Scientist: The target is a metalloprotease from unclassified Acidobacteriota, possibly just one domain of it: MRVRLERSGGFANIRRTFTADTKTLATVQGEELRHLVEAADLAHFPEEPTPRPGRPDRFYYRVTIEHERAERSITVAEDSAPEALQRLIDWVLRIAQG

The starting nanobody, numbered sequentially along its chain, is: EVQLLESGGGLVQPGGSLRLSCAASGRTSSIRRMGWFRQAPGKGREFVATIRWILGFTYYGDSVKGRFTISRDNSKNTAYLQMNSLRAEDTAVYYCAASRHLFIGDYDESEWDYWGQGTQVTVSS

Co-folded model of the target and the binder:
């Protein structure tokens, strides 16, 4: 299972990528990632949900989940993500940076 | 524009406690995350703790987990760092930081938009 975050937006619109993969994680961390992915339940969200109006400098995340040869993606503004997706994004950012 | 002002630093004995404060002023409604870094002499800045301003979720660096607690008072636009069981290796200049973004790489100082000037904490017998 792999989760990739592609961040865009902000005033400079700089793209950054963050990745978490169960193949390179400790067993406990891989289990945490799987639980967060299940809780996010991307199958219930449109691929490109309409974000609420917000600040022009906000970040956007394209969240891509690869599992068992299946891939799902959703793009969200940072201030429009549901709580379960917020937890997944927050966790991946911490793990990808150490 | 946001300005951050730290206070509460000082000299304390090993095993002691200290509470740092960081008061935010200016366009504080843009703040989404606050945190603390520290810098010991001759070293780079190390992530200490962060709190999400709206939901209150907290995260800690491994070296301080279980000893330090970050908290906030939204009515005063102030974050706090309660430091317990202090050790000599906690001696550093402590910096408050803030971000306009909910989700950032906490450990990466370049991800933080605003910084205080720092307050010295010295742990010595």
């Amino acid at each position: 299972m792999r989760v990739r975050l592609e961040r865009s937006g902000g005033f400079a619109n700089i793209r950054r990528t963050f990745t978490a993969d169960t193949k390179t994680l400790a067993t406990v961390q891989g289990e945490e990632l799987r639980h967060l992915v299940e809780a996010a339940d991307l199958a219930h969200f449109p691929e490109e949900p309409t974000p609420r109006p917000g600040r022009p400098d906000r970040f956007y995340y394209r969240v891509t989940i690869e599992h068992e040869r299946a891939e799902r993606s959703i793009t969200v503004a940072e201030d429009s993500a549901p709580e379960a997706l917020q937890r997944l994004i927050d966790w991946v950012l911490r793990i990808a940076q150490g | 524009e946001v300005q951050l002002l730290e206070s509460g630093g000082g000299l304390v004995q090993p095993g002691g406690s200290l509470r740092l404060s960081c008061a935010a002023s200016g366009r504080t409604s843009s703040i989404r995350r606050m945190g603390w870094f520290r810098q010991a002499p001759g070293k780079g800045r190390e992530f200490v703790a962060t709190i999400r301003w709206i939901l209150g979720f907290t995260y800690y660096g491994d070296s301080v987990k279980g000893r330090f607690t970050i908290s906030r008072d939204n009515s005063k636009n102030t974050a706090y760092l309660q430091m317990n069981s202090l050790r000599a290796e906690d001696t550093a200049v402590y910096y408050c930081a803030a971000s306009r973004h909910l989700f950032i790489g906490d450990y990466d100082e370049s991800e933080w938009d605003y910084w205080g000037q720092g307050t010295q904490v010295t742990v010595s017998s």

Colleague: All structures and binding effects here are computed, not measured.

Scientist: What does Y59W/G105L do? The binder's Y59, in CDR2, hydrogen-bonds to target D90 and lies against D90 and R94, while its CDR3 residue G105 has no steady contact.

Colleague: The pair is predicted to boost binding greatly and becomes the baseline. W59 keeps only the R94 contact, but L105 nestles against target F18, L93 and Q97. The binder's D106 and Y107 gain backbone hydrogen bonds to Q97, though its D108 loses a salt bridge to target R16. Covering that largely hydrophobic patch plausibly helps, but neither swap is tested alone.

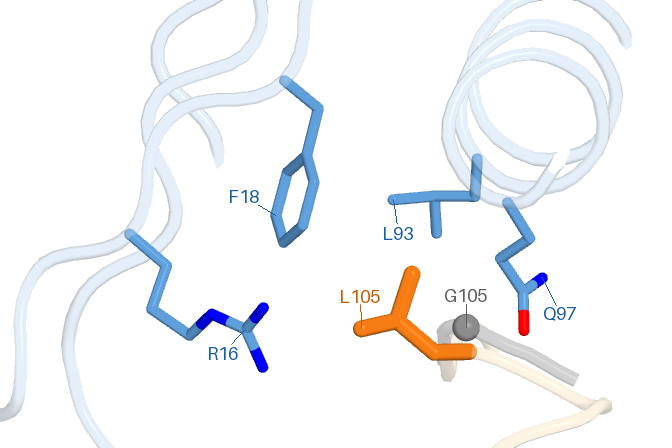
G105L beside target R16, F18, L93 and Q97, with the old side chain gray, the new one orange and target residues blue. Each close-up shows one of several predicted models, with close polar atoms joined by dashes; the discussion ignores those that don't recur across predictions.

Scientist: And D106V/E111D in CDR3? D106 has that backbone bond to Q97, and E111 forms salt bridges with target R7 and R16.

Colleague: This is predicted to be severely damaging, and no reliable bound arrangement emerges. Aspartate may be too short to reach the arginines, or valine may distort the loop.

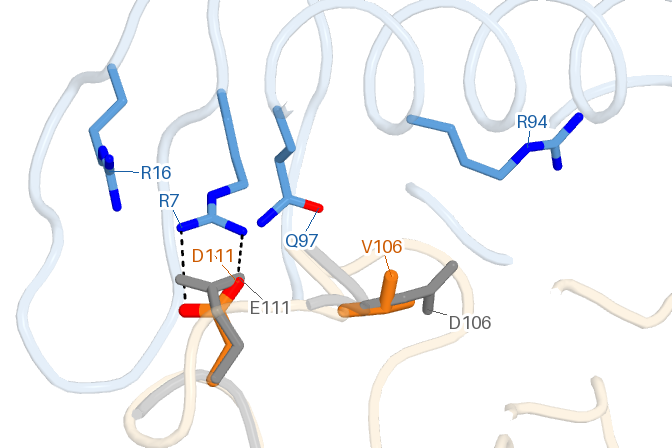
E111D and D106V with target R7, R16, R94 and Q97.

Scientist: What about D106T/Y107G? Both old residues bond to target Q97 through their backbones, and Y107 also rests against it.

Colleague: Predicted binding diminishes. Both backbone bonds survive and T106 adds another hydrogen bond to Q97, but the ring's packing is gone. Losing it, or loosening the loop with glycine, may outweigh the extra bond.

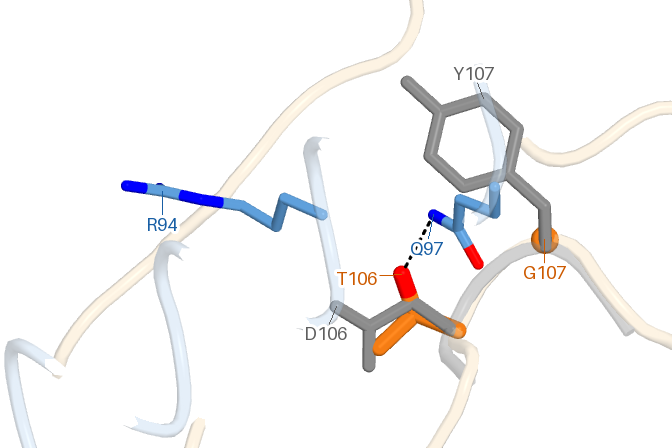
D106T and Y107G near target R94 and Q97.

Scientist: Take F103R/D108L, also in CDR3. F103 sits among target Y61, E78, Q86, I89 and D90, with a backbone bond to Y61. D108 only grazes Q97.

Colleague: The variant is predicted to diminish binding sharply, with no dependable placement on the target. Burying a charge where the ring sat is probably costly, although D108L could contribute.

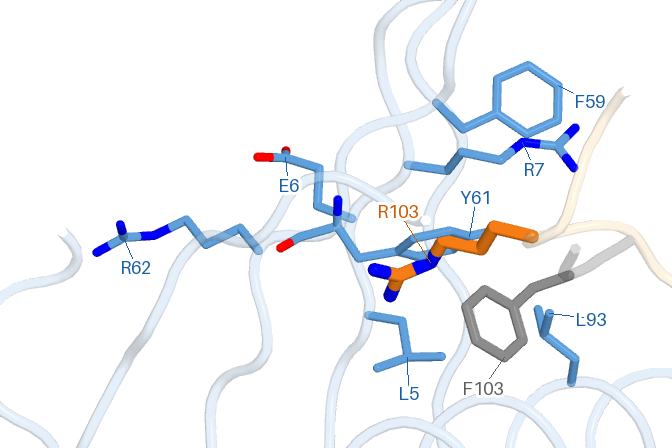
F103R laid onto the earlier design's pose, with target residues including R7, F59, Y61 and L93.

Scientist: How does I104K/L105F fare? I104 brushes target R7, F59, L93 and Q97, and L105 covers F18, L93 and Q97.

Colleague: It is predicted to be very damaging, leaving the binding position uncertain. Lysine would put a positive charge near R7 and hydrophobic side chains, and phenylalanine may be too bulky.

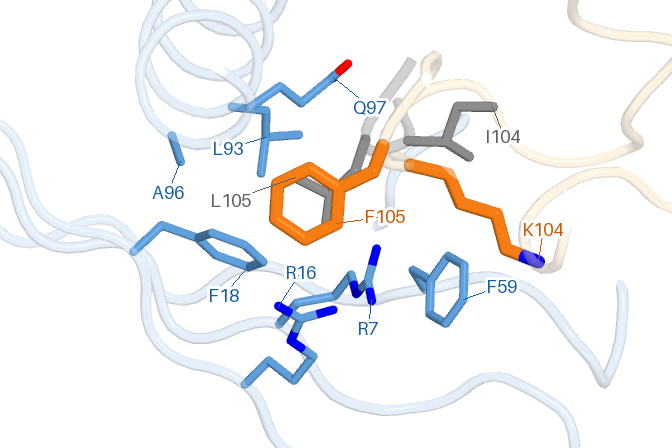
L105F and I104K with target residues including R7, F18, F59 and L93.

Scientist: Consider R52N/Y107N. R52, in CDR2, hydrogen-bonds to target Q86 and packs and forms a salt bridge with D90. Y107 has its backbone bond and packing with Q97.

Colleague: These swaps are predicted to be tolerated, though without a gain the baseline stays. N52 hardly reaches D90, while N107 keeps both Q97 contacts. The binder's L55 gains contact with Q86, and W59 with D90 and W91, perhaps offsetting the lost salt bridge. Its S30 lets go of target R55, and L105 of L93.

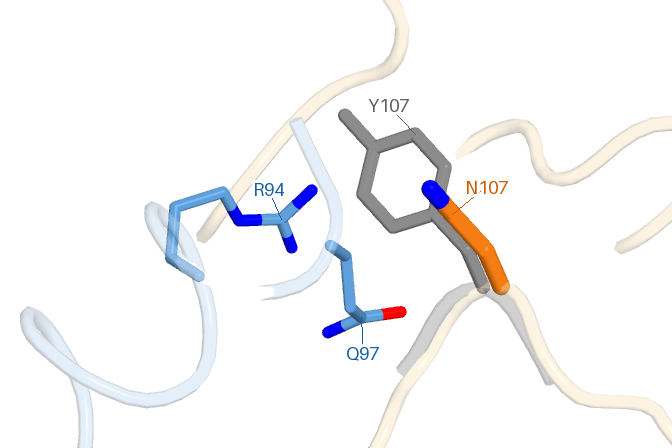
Y107N beside target R94 and Q97.

Scientist: And R33N/F103Y? R33, in CDR1, forms a salt bridge with target D90, and F103 occupies the pocket by Y61 and I89.

Colleague: Binding is predicted to diminish greatly. Y103 keeps the ring's contacts and adds a hydrogen bond to Q86, but N33 makes no lasting contact. The binder also loses R52's bond to Q86 and Y107's packing on Q97. The missing salt bridge or a crowding hydroxyl could be responsible.

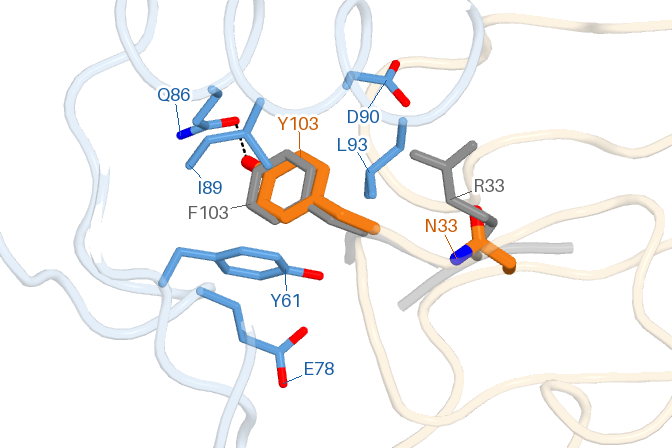
F103Y and R33N with target residues including Y61, Q86, I89 and D90.

Scientist: What happens with L102T/L105Q? L102, in CDR3, makes a backbone bond to target E78, and L105 lies on F18, L93 and Q97.

Colleague: The prediction is essentially neutral, so the baseline stands. T102 keeps the bond. Q105 still packs against F18 and L93, and hydrogen-bonds to target R16 and the backbones of L93 and A96. Binder residues 106 and 107 lose their Q97 bonds, while Y107 picks up R94. Glutamine seems long enough to cover the patch and find polar partners at its edge.

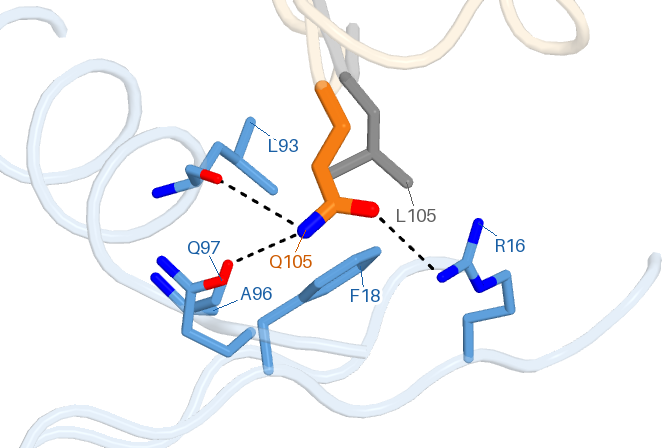
L105Q among target R16, F18, L93, A96 and Q97.

Scientist: How about F103D/D106Y? F103 packs around target Y61 and I89, and D106 has its backbone bond to Q97.

Colleague: Heavy damage is predicted, with no trustworthy complex. Aspartate would leave the pocket underfilled and bring negative charge near target E78 and D90. The tyrosine's share is unknown.

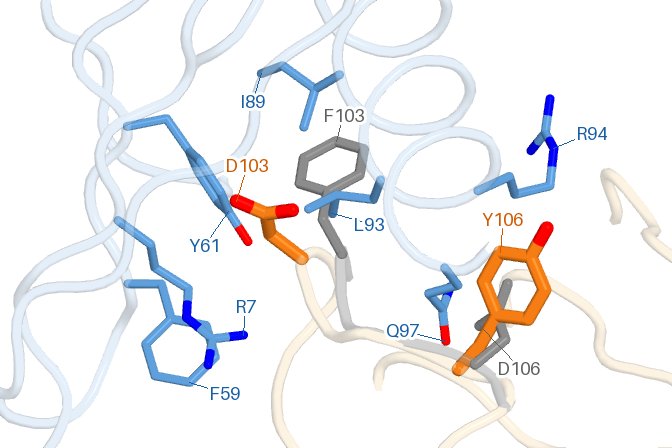
F103D and D106Y laid onto the earlier design's pose, with target residues including Y61, I89, R94 and Q97.

Scientist: And L55G/L102F? L55, in CDR2, leans on target E83, and L102 holds E78 through its backbone.

Colleague: This variant is predicted to be advantageous and becomes the baseline, retaining Y59W/G105L. G55 has no steady contact, while F102 keeps the backbone bond and lays its ring against target E78 and D79. The added coverage may explain the gain, though removing the leucine at 55 could also help.

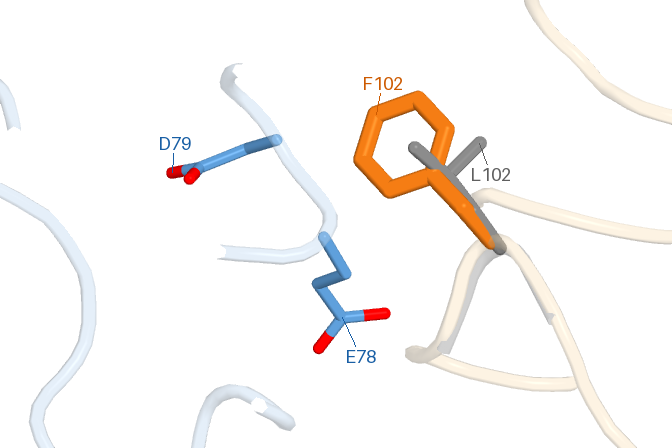
L102F beside target E78 and D79.

Scientist: What of I31T/L105N? I31, in CDR1, has no regular target contact, while L105 touches F18, L93 and Q97.

Colleague: Predicted binding diminishes steeply. T31 stays out of contact, and N105 retains only Q97. The binder's R100 gains packing with target F11, and D108 regains its R16 salt bridge. Asparagine, shorter than glutamine, probably leaves too much of the patch bare, though I31T might affect loop shape.

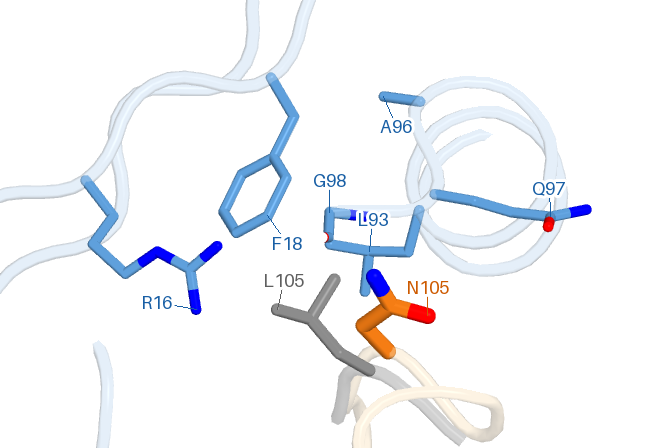
L105N with target residues including F18, L93 and Q97.

Scientist: Take F103K/I104W. F103 fills the pocket by target Y61, and I104 lightly touches R7, F59, L93 and Q97.

Colleague: They are predicted to be highly damaging, and the nanobody finds no convincing position. Lysine again trades the ring for a charge, and tryptophan may overcrowd the neighboring space.

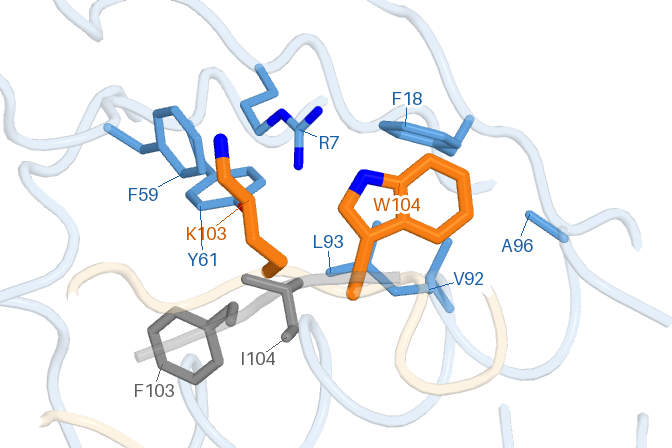
I104W and F103K laid onto the earlier design's pose, with target residues including F59, Y61 and L93.

Scientist: What does H101G/L105W do? H101, in CDR3, packs against target R58, F59 and E78 and hydrogen-bonds to E78. L105 sits on the F18 patch.

Colleague: A large loss of binding is predicted, without a reliable docked structure. Glycine removes a well-connected side chain, and tryptophan, like phenylalanine, may be too big at 105.

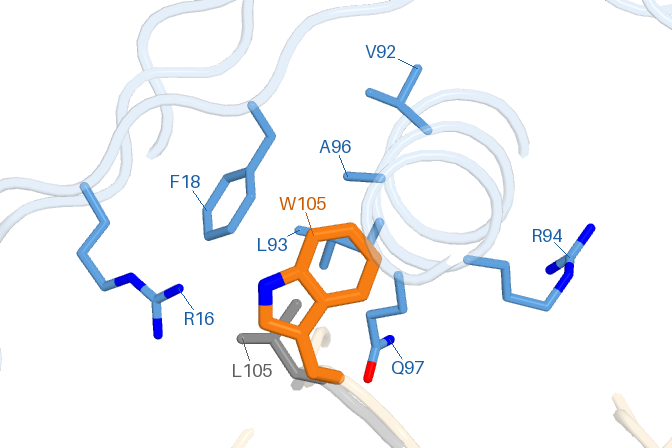
L105W laid onto the earlier design's pose, with target residues including R16, F18, L93 and Q97.

Scientist: And D106W/E111Y? In this baseline D106 just skims target Q97, and E111 forms a salt bridge with R7.

Colleague: These too are predicted to diminish binding drastically, leaving the interface unresolved. Tyrosine cannot supply the charge that pairs with R7, and tryptophan may disturb the loop.

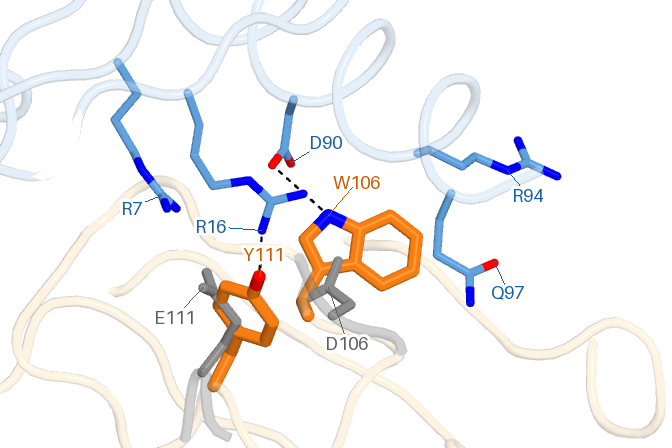
E111Y and D106W with target residues including R7, R16 and Q97.

Scientist: How does R52L/F103W compare? R52 engages target Q86 and D90, and F103 contacts Y61, E78, Q86, I89 and D90.

Colleague: It is predicted to be strongly damaging. L52 makes no steady contact. W103 keeps most of the ring's contacts and reaches target A81, but loses D90, as does the binder's F57. Since a variant with R52N is tolerated, the larger ring is a reasonable suspect, though leucine may also suit this polar spot poorly.

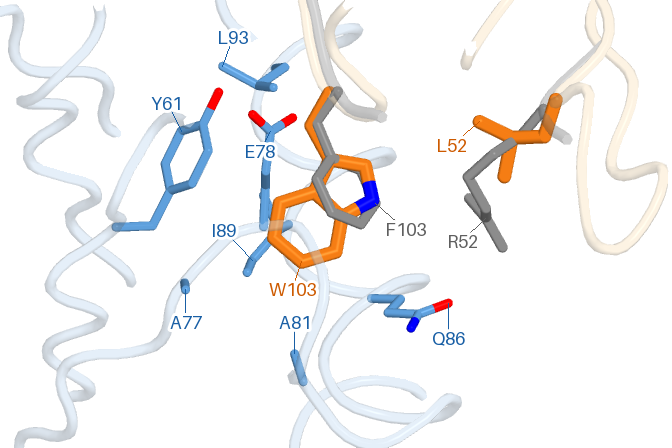
F103W and R52L with target residues including Y61, E78, A81, Q86 and I89.

Scientist: What about R100E/L105P? R100, in CDR3, has a backbone bond to target R55 and a salt bridge with D57. L105 covers F18, L93 and Q97.

Colleague: The pair is predicted to be tolerated, leaving the baseline unchanged. E100 keeps the backbone bond but sits near the like-charged D57, and P105 touches only F18. The binder's Y107 gains packing on R94 and a hydrogen bond to Q97's backbone, and D108 pairs with R16. These gains may compensate.

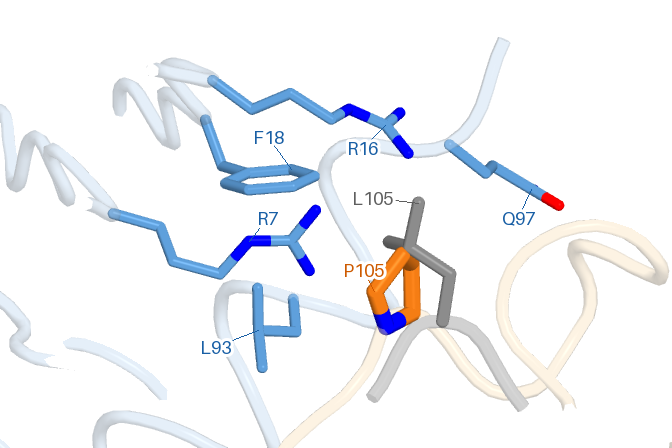
L105P with target R7, R16, F18, L93 and Q97.

Scientist: Which design is best overall?

Colleague: The one carrying L55G/Y59W/L102F/G105L, predicted to bind far better than the start, with a confidently modelled interface: EVQLLESGGGLVQPGGSLRLSCAASGRTSSIRRMGWFRQAPGKGREFVATIRWIGGFTWYGDSVKGRFTISRDNSKNTAYLQMNSLRAEDTAVYYCAASRHFFILDYDESEWDYWGQGTQVTVSS

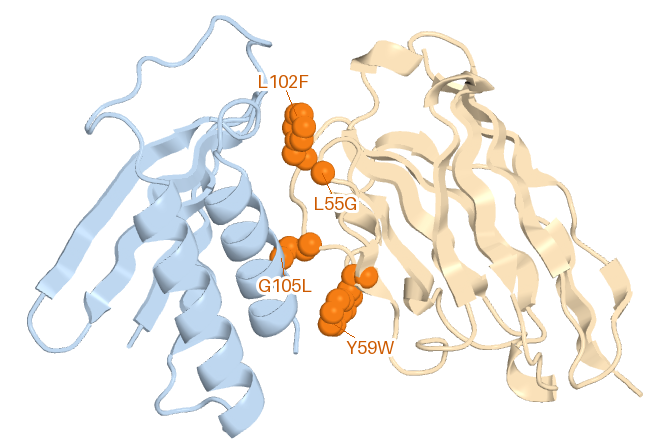
The whole final complex, with the target pale blue, the binder pale orange and side chains differing from the start as orange spheres.

Scientist: So what does this target want from a binder?

Colleague: The predictions favor an interface carried mainly by CDR3, though paired swaps make individual credit uncertain. They favor phenylalanine at 103 against target Y61 and I89, flanked by H101 and F102 around target E78. Position 105 seems to need a moderate-sized side chain that reaches target F18: leucine, with glutamine or proline tolerated. The favored design also keeps W59 on target R94, a side chain at 107 against Q97, R33 paired with D90 and E111 with R7. The binder's R52 and R100 appear more replaceable.

The predictions argue against charges or larger rings at 103, lysine or tryptophan at 104, aromatics or asparagine at 105, and glycine at 101 or 107. They also disfavor bulky hydrophobic residues at 106, and shortening or neutralizing E111.